An aspartate in a helix offered a negative charge among the largely nonpolar side chains of the binding site on a winged helix-turn-helix transcriptional regulator from Caulobacter. The binder was an antibody Fv. Every structure and every effect on binding described here came from computation, with no experiment behind it.

Target sequence: MSISRELATPAAPTETAFPEAAATCPVERAIWIIGGRWKLLVIRALMLGGPQRYNDILRAIPQISAKELTRNLRELETAGLVAREAADPADRLAYGLTDLGASLHPAFKLLGEFGQALARPRAAASTGERD

Starting Fv: VH: EVKLVESGGGLVKPGGSLKLSCAASGFTGRLYAWSWIRQTPEKRLEWVATIRHLGGSTYYPDSVKGRFTISKDNARNTLYLQMSSLRSGDTALYYCTRGGSGGNALGVWGQGTTVTVSS VL: DVLMTQTPLSLPVSLGDQASISCRSSQSLLDFLGVNFLEWYLQKPGQSPKLLIYKASNRFSGVPDRFSGSGSGTDFTLKISRVEAEDLGVYYCFQNDFYKGTFGSGTKLEIK

In silico complex, binder last:
């Protein structure tokens, strides 16, 4: 078998290995990447507020520690959902959603509708018992 | 301070094409989305196109989709609007805008460039 | 397809009056529970539009506190507590839908 080496594009670092189940199920693949308490809240903060500096995101999620925010931002960057760019004349860095990260917007809208349903009294919140 | 200057407007016949430019100077920020907004002779404002800085995804209303293309040149700090299959209803003052606050709130506007589509 | 209806289309006032402008959307603008992506712009004669209010009630930088926005869901109001001459022009609401949007038809604030 021939072995051919092309000069690989120096792409963003990626660790995209999924558990075997997630490799065959798109929903599980998404959960593997964006799962956990903090990642969705970080993405939400960037959707609602737009590009933000580290300390702005930290304030937007009062319950997160700086250690957790730093780790989750790095993982989101590695996953290709968030990027850092110069944000002002002082060349200070801010975080923003990539196109892939921004593509989650319809899912967050639906999650918001679901969250509203959960806050209602059970009889009023029955849009169908978990169709 | 950010300054936006549109150019490339003019008179064009129906079915024609035109390319608008928007030169940005001052601090523009690399994370903000850019939009074109037009104002008709009746003074109605209409959103026309948006391009995201990060990744470059584009958005259009149905009224111009397939006829207009927004693009950017980050090295030149310039935004473009390629318009084709122009109609009389495309006659307007075209503004370049920059979003960023609360998603896409349009905090920076140029002075506009006039496009007239007439036989 | 969100329709934005502004009323009144023309609002004559005397300087110092309170003014109130309404904007109604055909669909709820509430997103992520408690955030309404509704903006207000003022276009003074001979000028480009300028942002006044975003997320329904947040004043943009430099906007006087006599401007206030309120409302939620489908019904929104811009109030000017004491109209000054520099406030005259056309007010537009704008539904901001994540890089897309729809303007209202405008309300002209003018002297009686």
């Amino acid at each position: 078998m021939s072995i051919s080496r092309e000069l690989a594009t120096p792409a963003a670092p990626t660790e995209t290995a999924f558990p075997e189940a997630a490799a065959t199920c798109p929903v599980e693949r998404a959960i593997w990447i964006i799962g956990g308490r903090w990642k969705l809240l970080v993405i939400r903060a960037l959707m609602l507020g737009g590009p933000q500096r580290y300390n702005d995101i930290l304030r937007a999620i009062p319950q997160i520690s700086a250690k957790e925010l730093t780790r989750n931002l790095r993982e989101l960057e590695t996953a290709g959902l968030v990027a850092r760019e110069a944000a002002d004349p002082a060349d200070r860095l801010a975080y923003g959603l990539t196109d892939l990260g921004a593509s989650l917007h319809p899912a967050f809208k639906l999650l918001g509708e679901f969250g509203q349903a959960l806050a209602r009294p059970r009889a009023a919140a029955s849009t169908g018992e978990r169709d | 301070e950010v300054k936006l200057v549109e150019s490339g407007g003019g008179l064009v016949k129906p079915g024609g094409s035109l390319k608008l430019s928007c030169a940005a100077s001052g601090f523009t920020g690399r994370l903000y989305a850019w939009s074109w907004i037009r104002q008709t002779p009746e003074k109605r404002l209409e959103w026309v196109a948006t391009i995201r800085h990060l990744g470059g995804s584009t958005y259009y209303p149905d009224s111009v989709k397939g006829r207009f293309t927004i693009s950017k040149d980050n090295a030149r700090n310039t935004l473009y609007l390629q318009m084709s299959s122009l109609r009389s209803g495309d006659t307007a003052l075209y503004y370049c805008t920059r979003g960023g606050s609360g998603g896409n709130a349009l905090g920076v506007w140029g002075q506009g460039t006039t496009v007239t589509v007439s036989s | 397809d969100v329709l934005m209806t502004q009323t009144p289309l023309s609002l004559p006032v005397s300087l110092g009056d309170q003014a109130s402008i309404s904007c109604r959307s055909s669909q709820s603008l509430l997103d992520f529970l408690g955030v309404n992506f509704l903006e207000w712009y003022l276009q003074k004669p001979g000028q480009s539009p300028k942002l006044l209010i975003y997320k329904a009630s947040n004043r943009f930088s430099g906007v006087p506190d006599r401007f206030s926005g309120s409302g939620s869901g489908t019904d929104f109001t811009l109030k000017i507590s004491r109209v000054e001459a520099e406030d005259l022009g056309v007010y537009y609401c704008f539904q901001n839908d994540f890089y897309k949007g729809t303007f209202g038809s405008g309300t002209k604030l003018e002297i009686k």

Numbering runs sequentially along each chain; binder residues are marked VH or VL, and unmarked residues belong to the target. In the starting model, that aspartate, Asp99, formed a salt bridge with VH Arg52 and hydrogen bonds with VH Gly56 and VH Ser57. VH Arg30 paired with Glu85, while VL phenylalanines lay against the helices. Each mutant was built from the best design so far, the incumbent, and compared with it.

The first mutant combined VH glycine 55 to lysine with VL phenylalanine 98 to leucine. The glycine had grazed Asp99, and the phenylalanine had packed on Met47, Ala102 and His105. With these swaps, the Fv was predicted to bind far less tightly. No reliable pose emerged, so lost aromatic packing and a disturbed CDR-H2 loop were both possible causes.

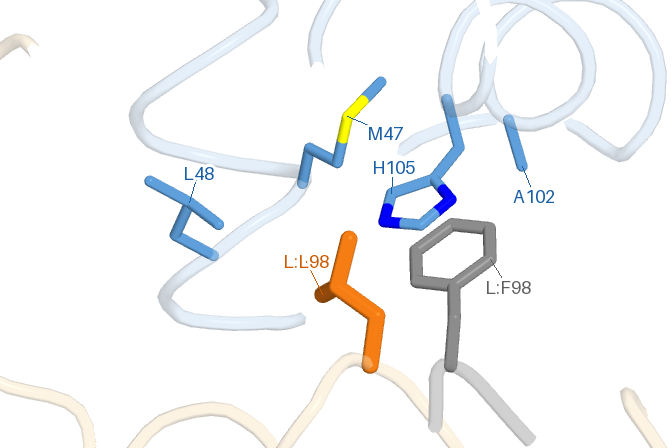
VL phenylalanine 98 to leucine is shown near Met47, Ala102 and His105, with the old side chain gray, the new one orange and target residues blue. Only one of the repeated predictions is pictured each time, with dashes for its possible hydrogen bonds; the text goes by what most predictions agree on, which may be fewer bonds.

The next mutant changed VH phenylalanine 27 to tyrosine, VH leucine 54 to isoleucine and VH glycine 55 to tyrosine. VH Phe27 had rested on the loop from Ala87 to Pro89, VH Leu54 on Ala83 and Gly96, and VH Gly55 lightly on Asp99. The combination seemed to hurt predicted binding badly. It could not be placed with confidence, leaving the responsible swap unknown.

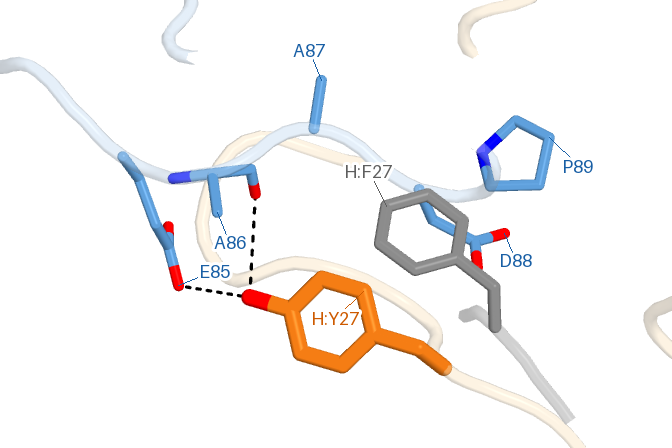
VH phenylalanine 27 to tyrosine is shown beside Ala87, Asp88 and Pro89.

VH glycine 55 to threonine was then joined by VH glycine 103 to aspartate and VL leucine 30 to isoleucine. The glycines had brushed Asp99 and the Gly49–Gly50 turn, respectively; the leucine had made no lasting contact. This Fv was expected to prove a far inferior binder. Its pose was uncertain, but glycine permits backbone angles that other residues resist, and either loop may have needed that freedom.

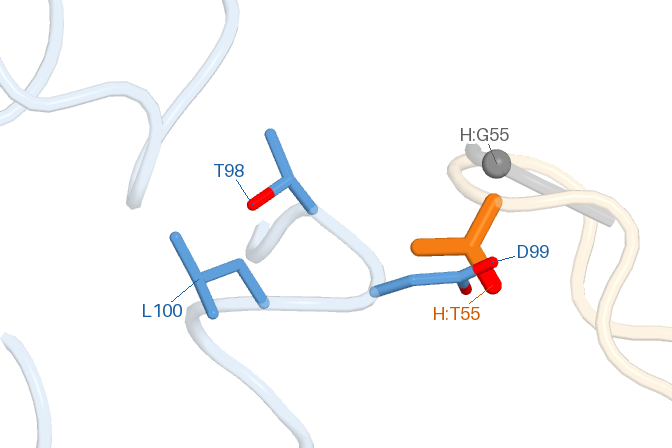
VH glycine 55 to threonine, overlaid on the incumbent's pose, is shown near Thr98, Asp99 and Leu100.

Another mutant paired VH glycine 55 to leucine, at the edge of Asp99, with VL aspartate 31 to threonine, which had no steady partner. Modelled binding was much weaker, and no dependable pose was found. Basic, aromatic, polar and aliphatic replacements of VH Gly55 had now fared alike, suggesting little tolerance for a side chain there, although none was tested alone.

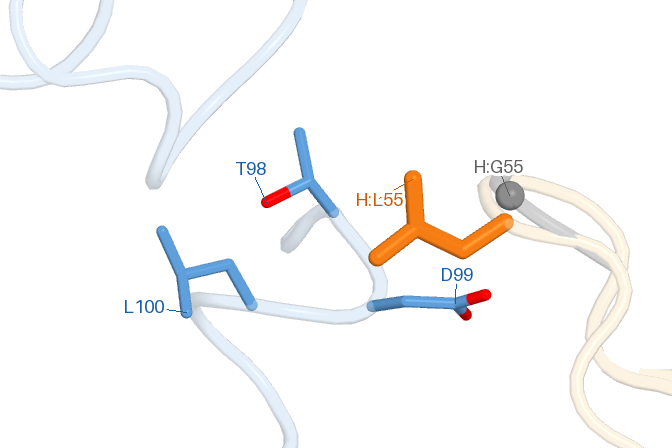
VH glycine 55 to leucine, overlaid on the incumbent's pose, is shown near Thr98, Asp99 and Leu100.

Next came VH serine 57 to threonine, VL aspartate 31 to asparagine and VL phenylalanine 37 to methionine. The serine had hydrogen-bonded to Asp99, the aspartate had lacked a stable contact, and the phenylalanine had packed on Leu48. Together they seemed not to matter for predicted binding, and the incumbent stayed. VH Thr57 kept the hydroxyl and the bonds to Asp99, VL Asn31 just reached Leu48, and VL Met37 lost it. Elsewhere, VH Leu31 gained Ala87 and VL Phe32 gained Lys109, while VL Phe98 left Ala102. Gains and losses may have cancelled.

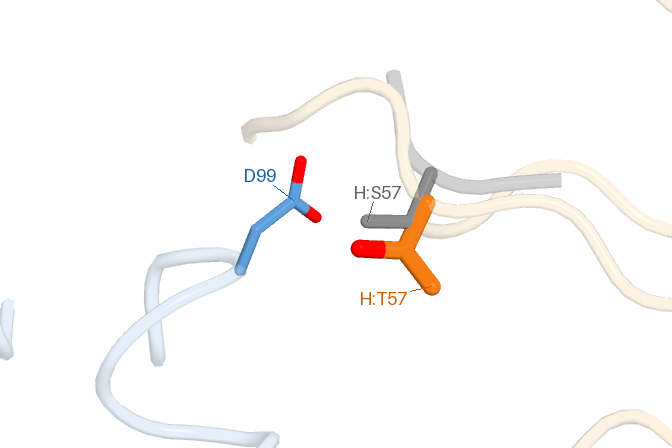
VH serine 57 to threonine is shown beside Asp99.

VH phenylalanine 27 to serine removed the ring on the Ala87–Pro89 loop, while VH glycine 103 to arginine added a long side chain beside Gly49 and Gly50. This mutant was computed to be a roughly equivalent binder and was not kept. VH Ser27 lost the loop, and VH Arg103 only skimmed Met47 through Gly50 and His105. VH Leu31 let go of Pro51, Glu85 and Ala94, but VH Tyr32 settled on Gly50, and VH Arg30 formed a salt bridge with Asp56, albeit close to the like-charged Arg53. CDR-H1 apparently traded one set of contacts for another.

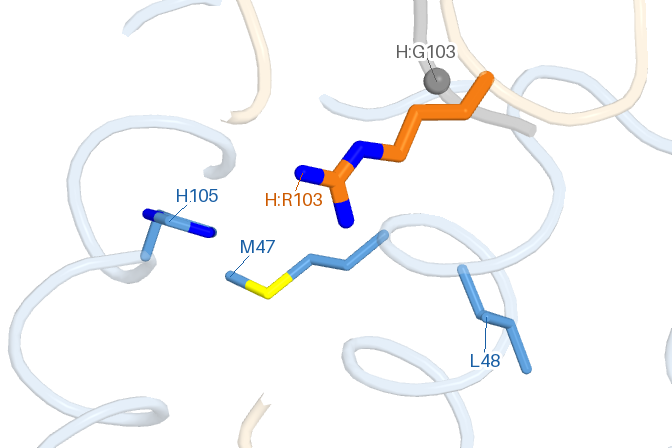
VH glycine 103 to arginine is shown with Met47, Leu48 and His105.

VH serine 57 to aspartate replaced a hydrogen-bond partner of Asp99, and VL leucine 33 to lysine replaced a residue without steady contacts. With both, the Fv was predicted to bind far less tightly. No credible pose resulted. Charge repulsion was a plausible cause, since the new aspartate would face Asp99 and the lysine would lie near Arg44.

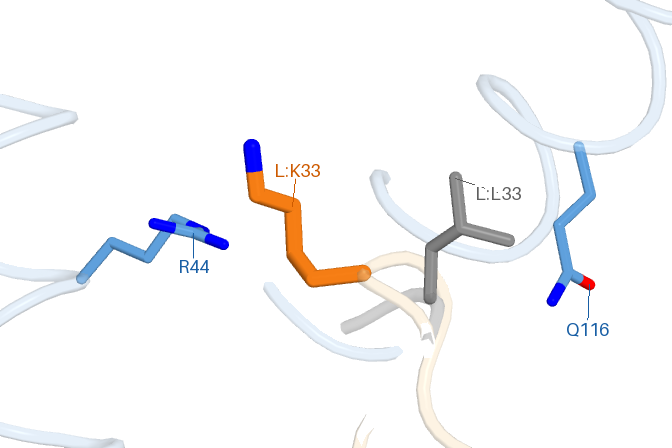
VL leucine 33 to lysine, overlaid on the incumbent's pose, is shown near Arg44 and Gln116.

The following mutant carried VH glycine 100 to proline, at a position with no regular target contact, and VL phenylalanine 32 to lysine, where the ring had packed on Phe108. The pair seemed to damage modelled binding severely. The pose was unresolved; proline may have distorted CDR-H3, or lysine may have been a poor partner for Phe108 and nearby Lys109.

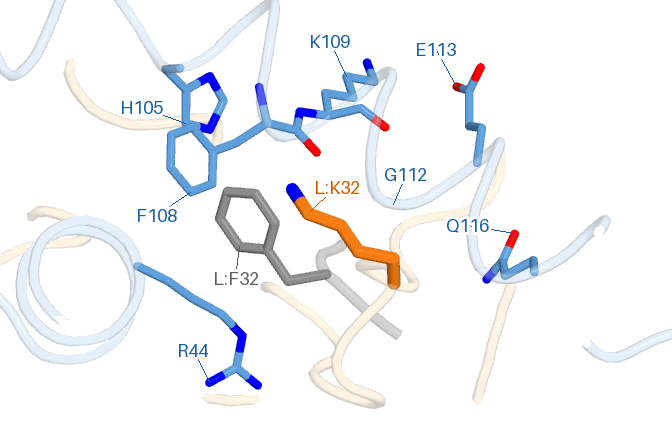
VL phenylalanine 32 to lysine is shown with target residues including His105, Phe108 and Lys109.

VH glycine 29 to serine, VH tyrosine 32 to phenylalanine and VL leucine 33 to phenylalanine were then combined. Of the old residues, only the tyrosine had touched the target with any regularity, grazing Ala87. This Fv was expected to prove a superior binder and became the incumbent. VH Ser29 hydrogen-bonded to the Ala86 backbone, and VH Phe32 packed on Pro51 and Ala87. VL Phe33 lay against Arg44, Met47, Leu48 and Phe108, a largely greasy patch suited to a broad ring, and VL Phe32 gained Lys109. All three swaps added contacts, so the credit could not be divided.

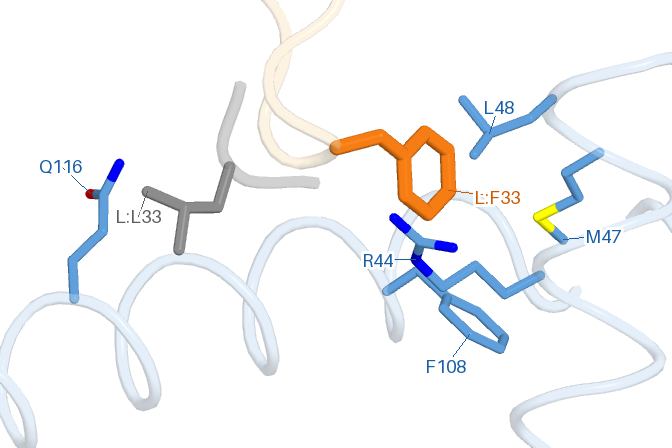
VL leucine 33 to phenylalanine is shown with Arg44, Met47, Leu48 and Phe108.

On this background, VH serine 57 to threonine was paired with VL tyrosine 99 to leucine. The serine had bonded to Asp99, whereas the tyrosine had no steady contact. The mutant was predicted to bind less tightly. VH Thr57 kept only its backbone bond to Asp99, VL Leu99 found no partner, and VH Leu31 lost Tyr95. Because threonine had retained the side-chain bond earlier, an indirect effect of removing the tyrosine was possible.

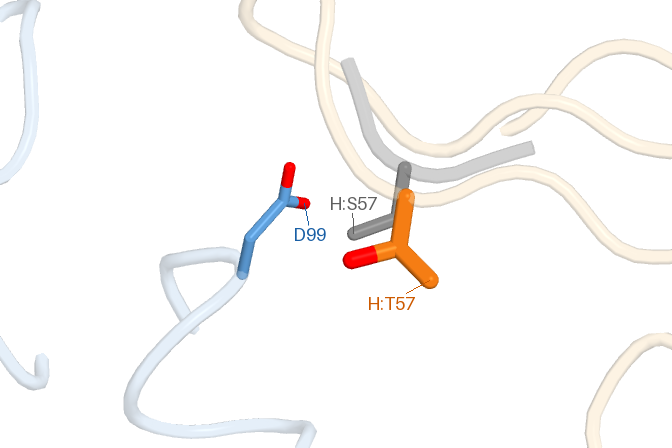
VH serine 57 to threonine is shown next to Asp99.

VH leucine 54 to tyrosine was tried with VL phenylalanine 98 to tyrosine. In the incumbent, the leucine had packed on Thr98 and shared a backbone hydrogen bond with Asp99; the phenylalanine had touched Ala102 and His105. These swaps seemed to hurt computed binding. VH Tyr54 packed on Ala83 and Thr98 without the backbone bond, and VL Tyr98 exchanged Ala102 for Met47. VH Phe27 and VH Ser29 both lost Ala86, suggesting that the added bulk shifted the Fv.

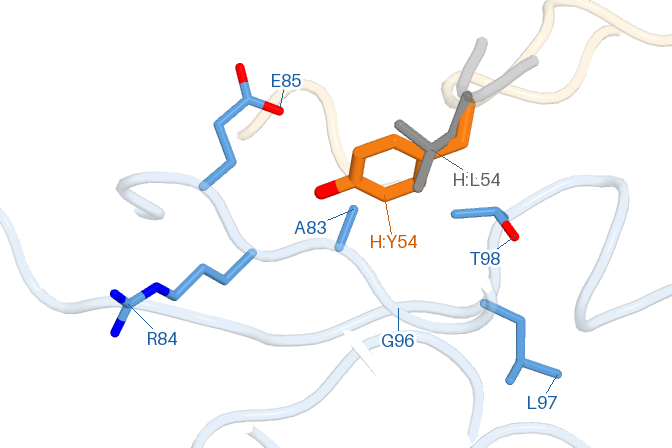
VH leucine 54 to tyrosine is shown with target residues including Ala83, Gly96 and Thr98.

A further mutant combined VH leucine 31 to arginine, VH glycine 55 to histidine and VL phenylalanine 32 to asparagine. The leucine had nestled among Pro51, Glu85, Ala94 and Tyr95, the glycine had brushed Asp99, and the phenylalanine had packed on Lys109 and Glu113. The Fv was expected to prove a much poorer binder. No trustworthy pose emerged; making hydrophobic contact residues polar and replacing VH Gly55 could each have contributed.

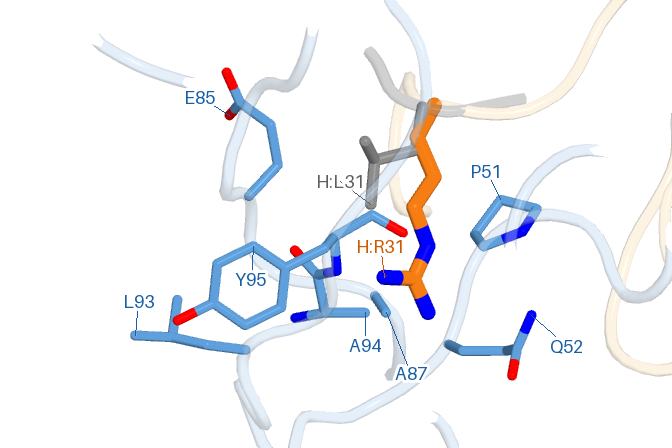
VH leucine 31 to arginine, overlaid on the incumbent's pose, is shown near Pro51, Glu85, Ala94 and Tyr95.

VH histidine 53 to glycine removed a side chain with no steady contact, and VH serine 57 to threonine again altered a partner of Asp99. With these swaps, the Fv was predicted to bind more tightly, and it became the incumbent. VH Gly53 made no lasting contact, and VH Thr57 preserved the bonds to Asp99. VH Leu54 gained Glu85, Gly96 and Leu97, although VH Leu31 lost Tyr95. Glycine may have let CDR-H2 settle against the strands, but its effect was not isolated.

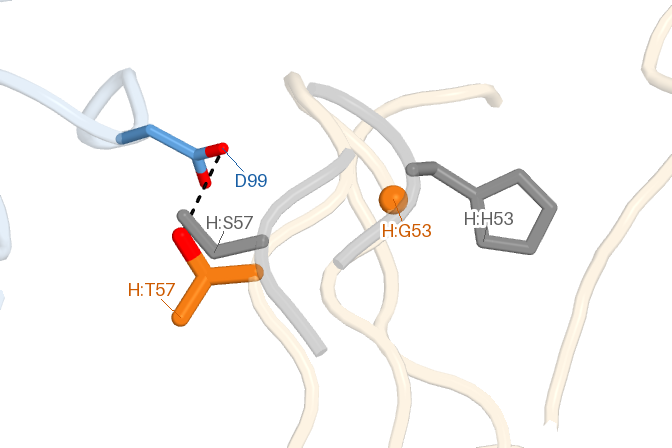
VH serine 57 to threonine and VH histidine 53 to glycine are shown with Asp99.

Next, VH phenylalanine 32 to glutamine accompanied VH arginine 52 to proline and VH leucine 54 to phenylalanine. The phenylalanine had packed on Pro51, and the leucine on Ala83, Glu85, Gly96 and Leu97. The arginine had paired with Asp99, touched Ala102 and bonded to the backbone of Leu97 and Thr98. The set seemed to hurt predicted binding greatly. VH Pro52 lost all those contacts, VH Gln32 merely grazed Pro51, VH Phe54 packed only on Ala83 and Thr98, and VH Ser29 released Ala86. Losing the arginine's polar network was probably a major cost.

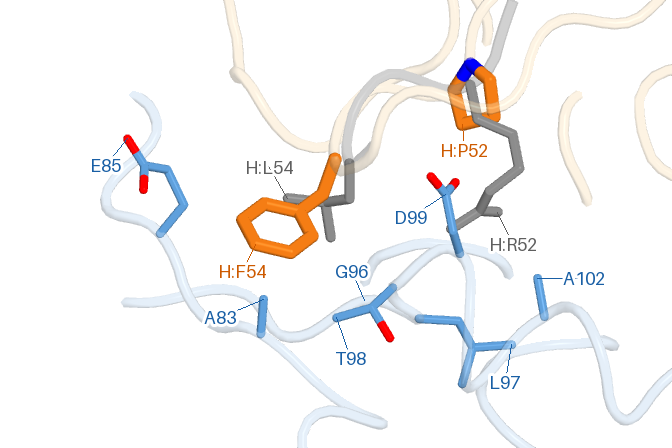
VH leucine 54 to phenylalanine and VH arginine 52 to proline are shown with target residues including Ala83, Leu97, Thr98 and Asp99.

Another mutant carried VH phenylalanine 27 to leucine, VH threonine 57 to proline and VL lysine 55 to arginine. The phenylalanine had covered Ala86 through Pro89, the threonine had bonded to Asp99, and the lysine to the Leu48 backbone. This Fv was expected to prove a far inferior binder. VL Arg55 kept its bond and added packing, but VH Leu27 lost the loop, and VH Pro57, lacking both amide hydrogen and hydroxyl, could only rest against Asp99. VH Ser29 also lost Ala86, amid other shifts. Since serine at VH 27 had been tolerated in an earlier mutant, proline was the likelier cause.

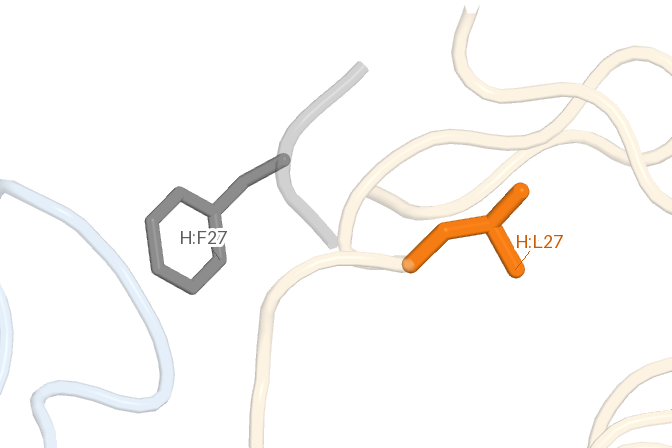
VH phenylalanine 27 to leucine is shown with the old binder overlaid on the new pose and no target residue near enough to draw.

The best design therefore carried VH Ser29, VH Phe32, VH Gly53, VH Thr57 and VL Phe33. It was predicted to bind far better than the starting Fv, with a confidently modelled interface.

Final Fv: VH: EVKLVESGGGLVKPGGSLKLSCAASGFTSRLFAWSWIRQTPEKRLEWVATIRGLGGTTYYPDSVKGRFTISKDNARNTLYLQMSSLRSGDTALYYCTRGGSGGNALGVWGQGTTVTVSS VL: DVLMTQTPLSLPVSLGDQASISCRSSQSLLDFFGVNFLEWYLQKPGQSPKLLIYKASNRFSGVPDRFSGSGSGTDFTLKISRVEAEDLGVYYCFQNDFYKGTFGSGTKLEIK

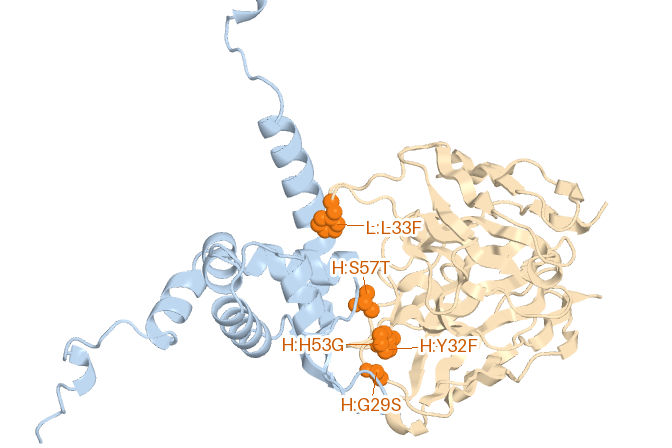
The final complex is shown with the target pale blue, the binder pale orange and side chains that differ from the start as orange spheres.

The predictions favored surrounding Asp99 with hydrogen-bond donors: arginine at VH 52, the backbone of VH Gly56, and serine or threonine at VH 57, with glycines at VH 53 and VH 55. Along the strands and adjoining loops, they favored leucines at VH 31 and VH 54, phenylalanines at VH 27 and VH 32, serine at VH 29 for the Ala86 backbone, and arginine at VH 30 for Glu85. The helical surface from Arg44 to Leu48 and from His105 to Lys109 suited phenylalanines at VL 32, VL 33 and VL 98. Always in combination with other swaps, they disfavored any tested side chain at VH 55, proline or aspartate among the partners of Asp99, aromatic bulk at VH 54, and charged or polar residues at VH 31, VL 32 and VL 33.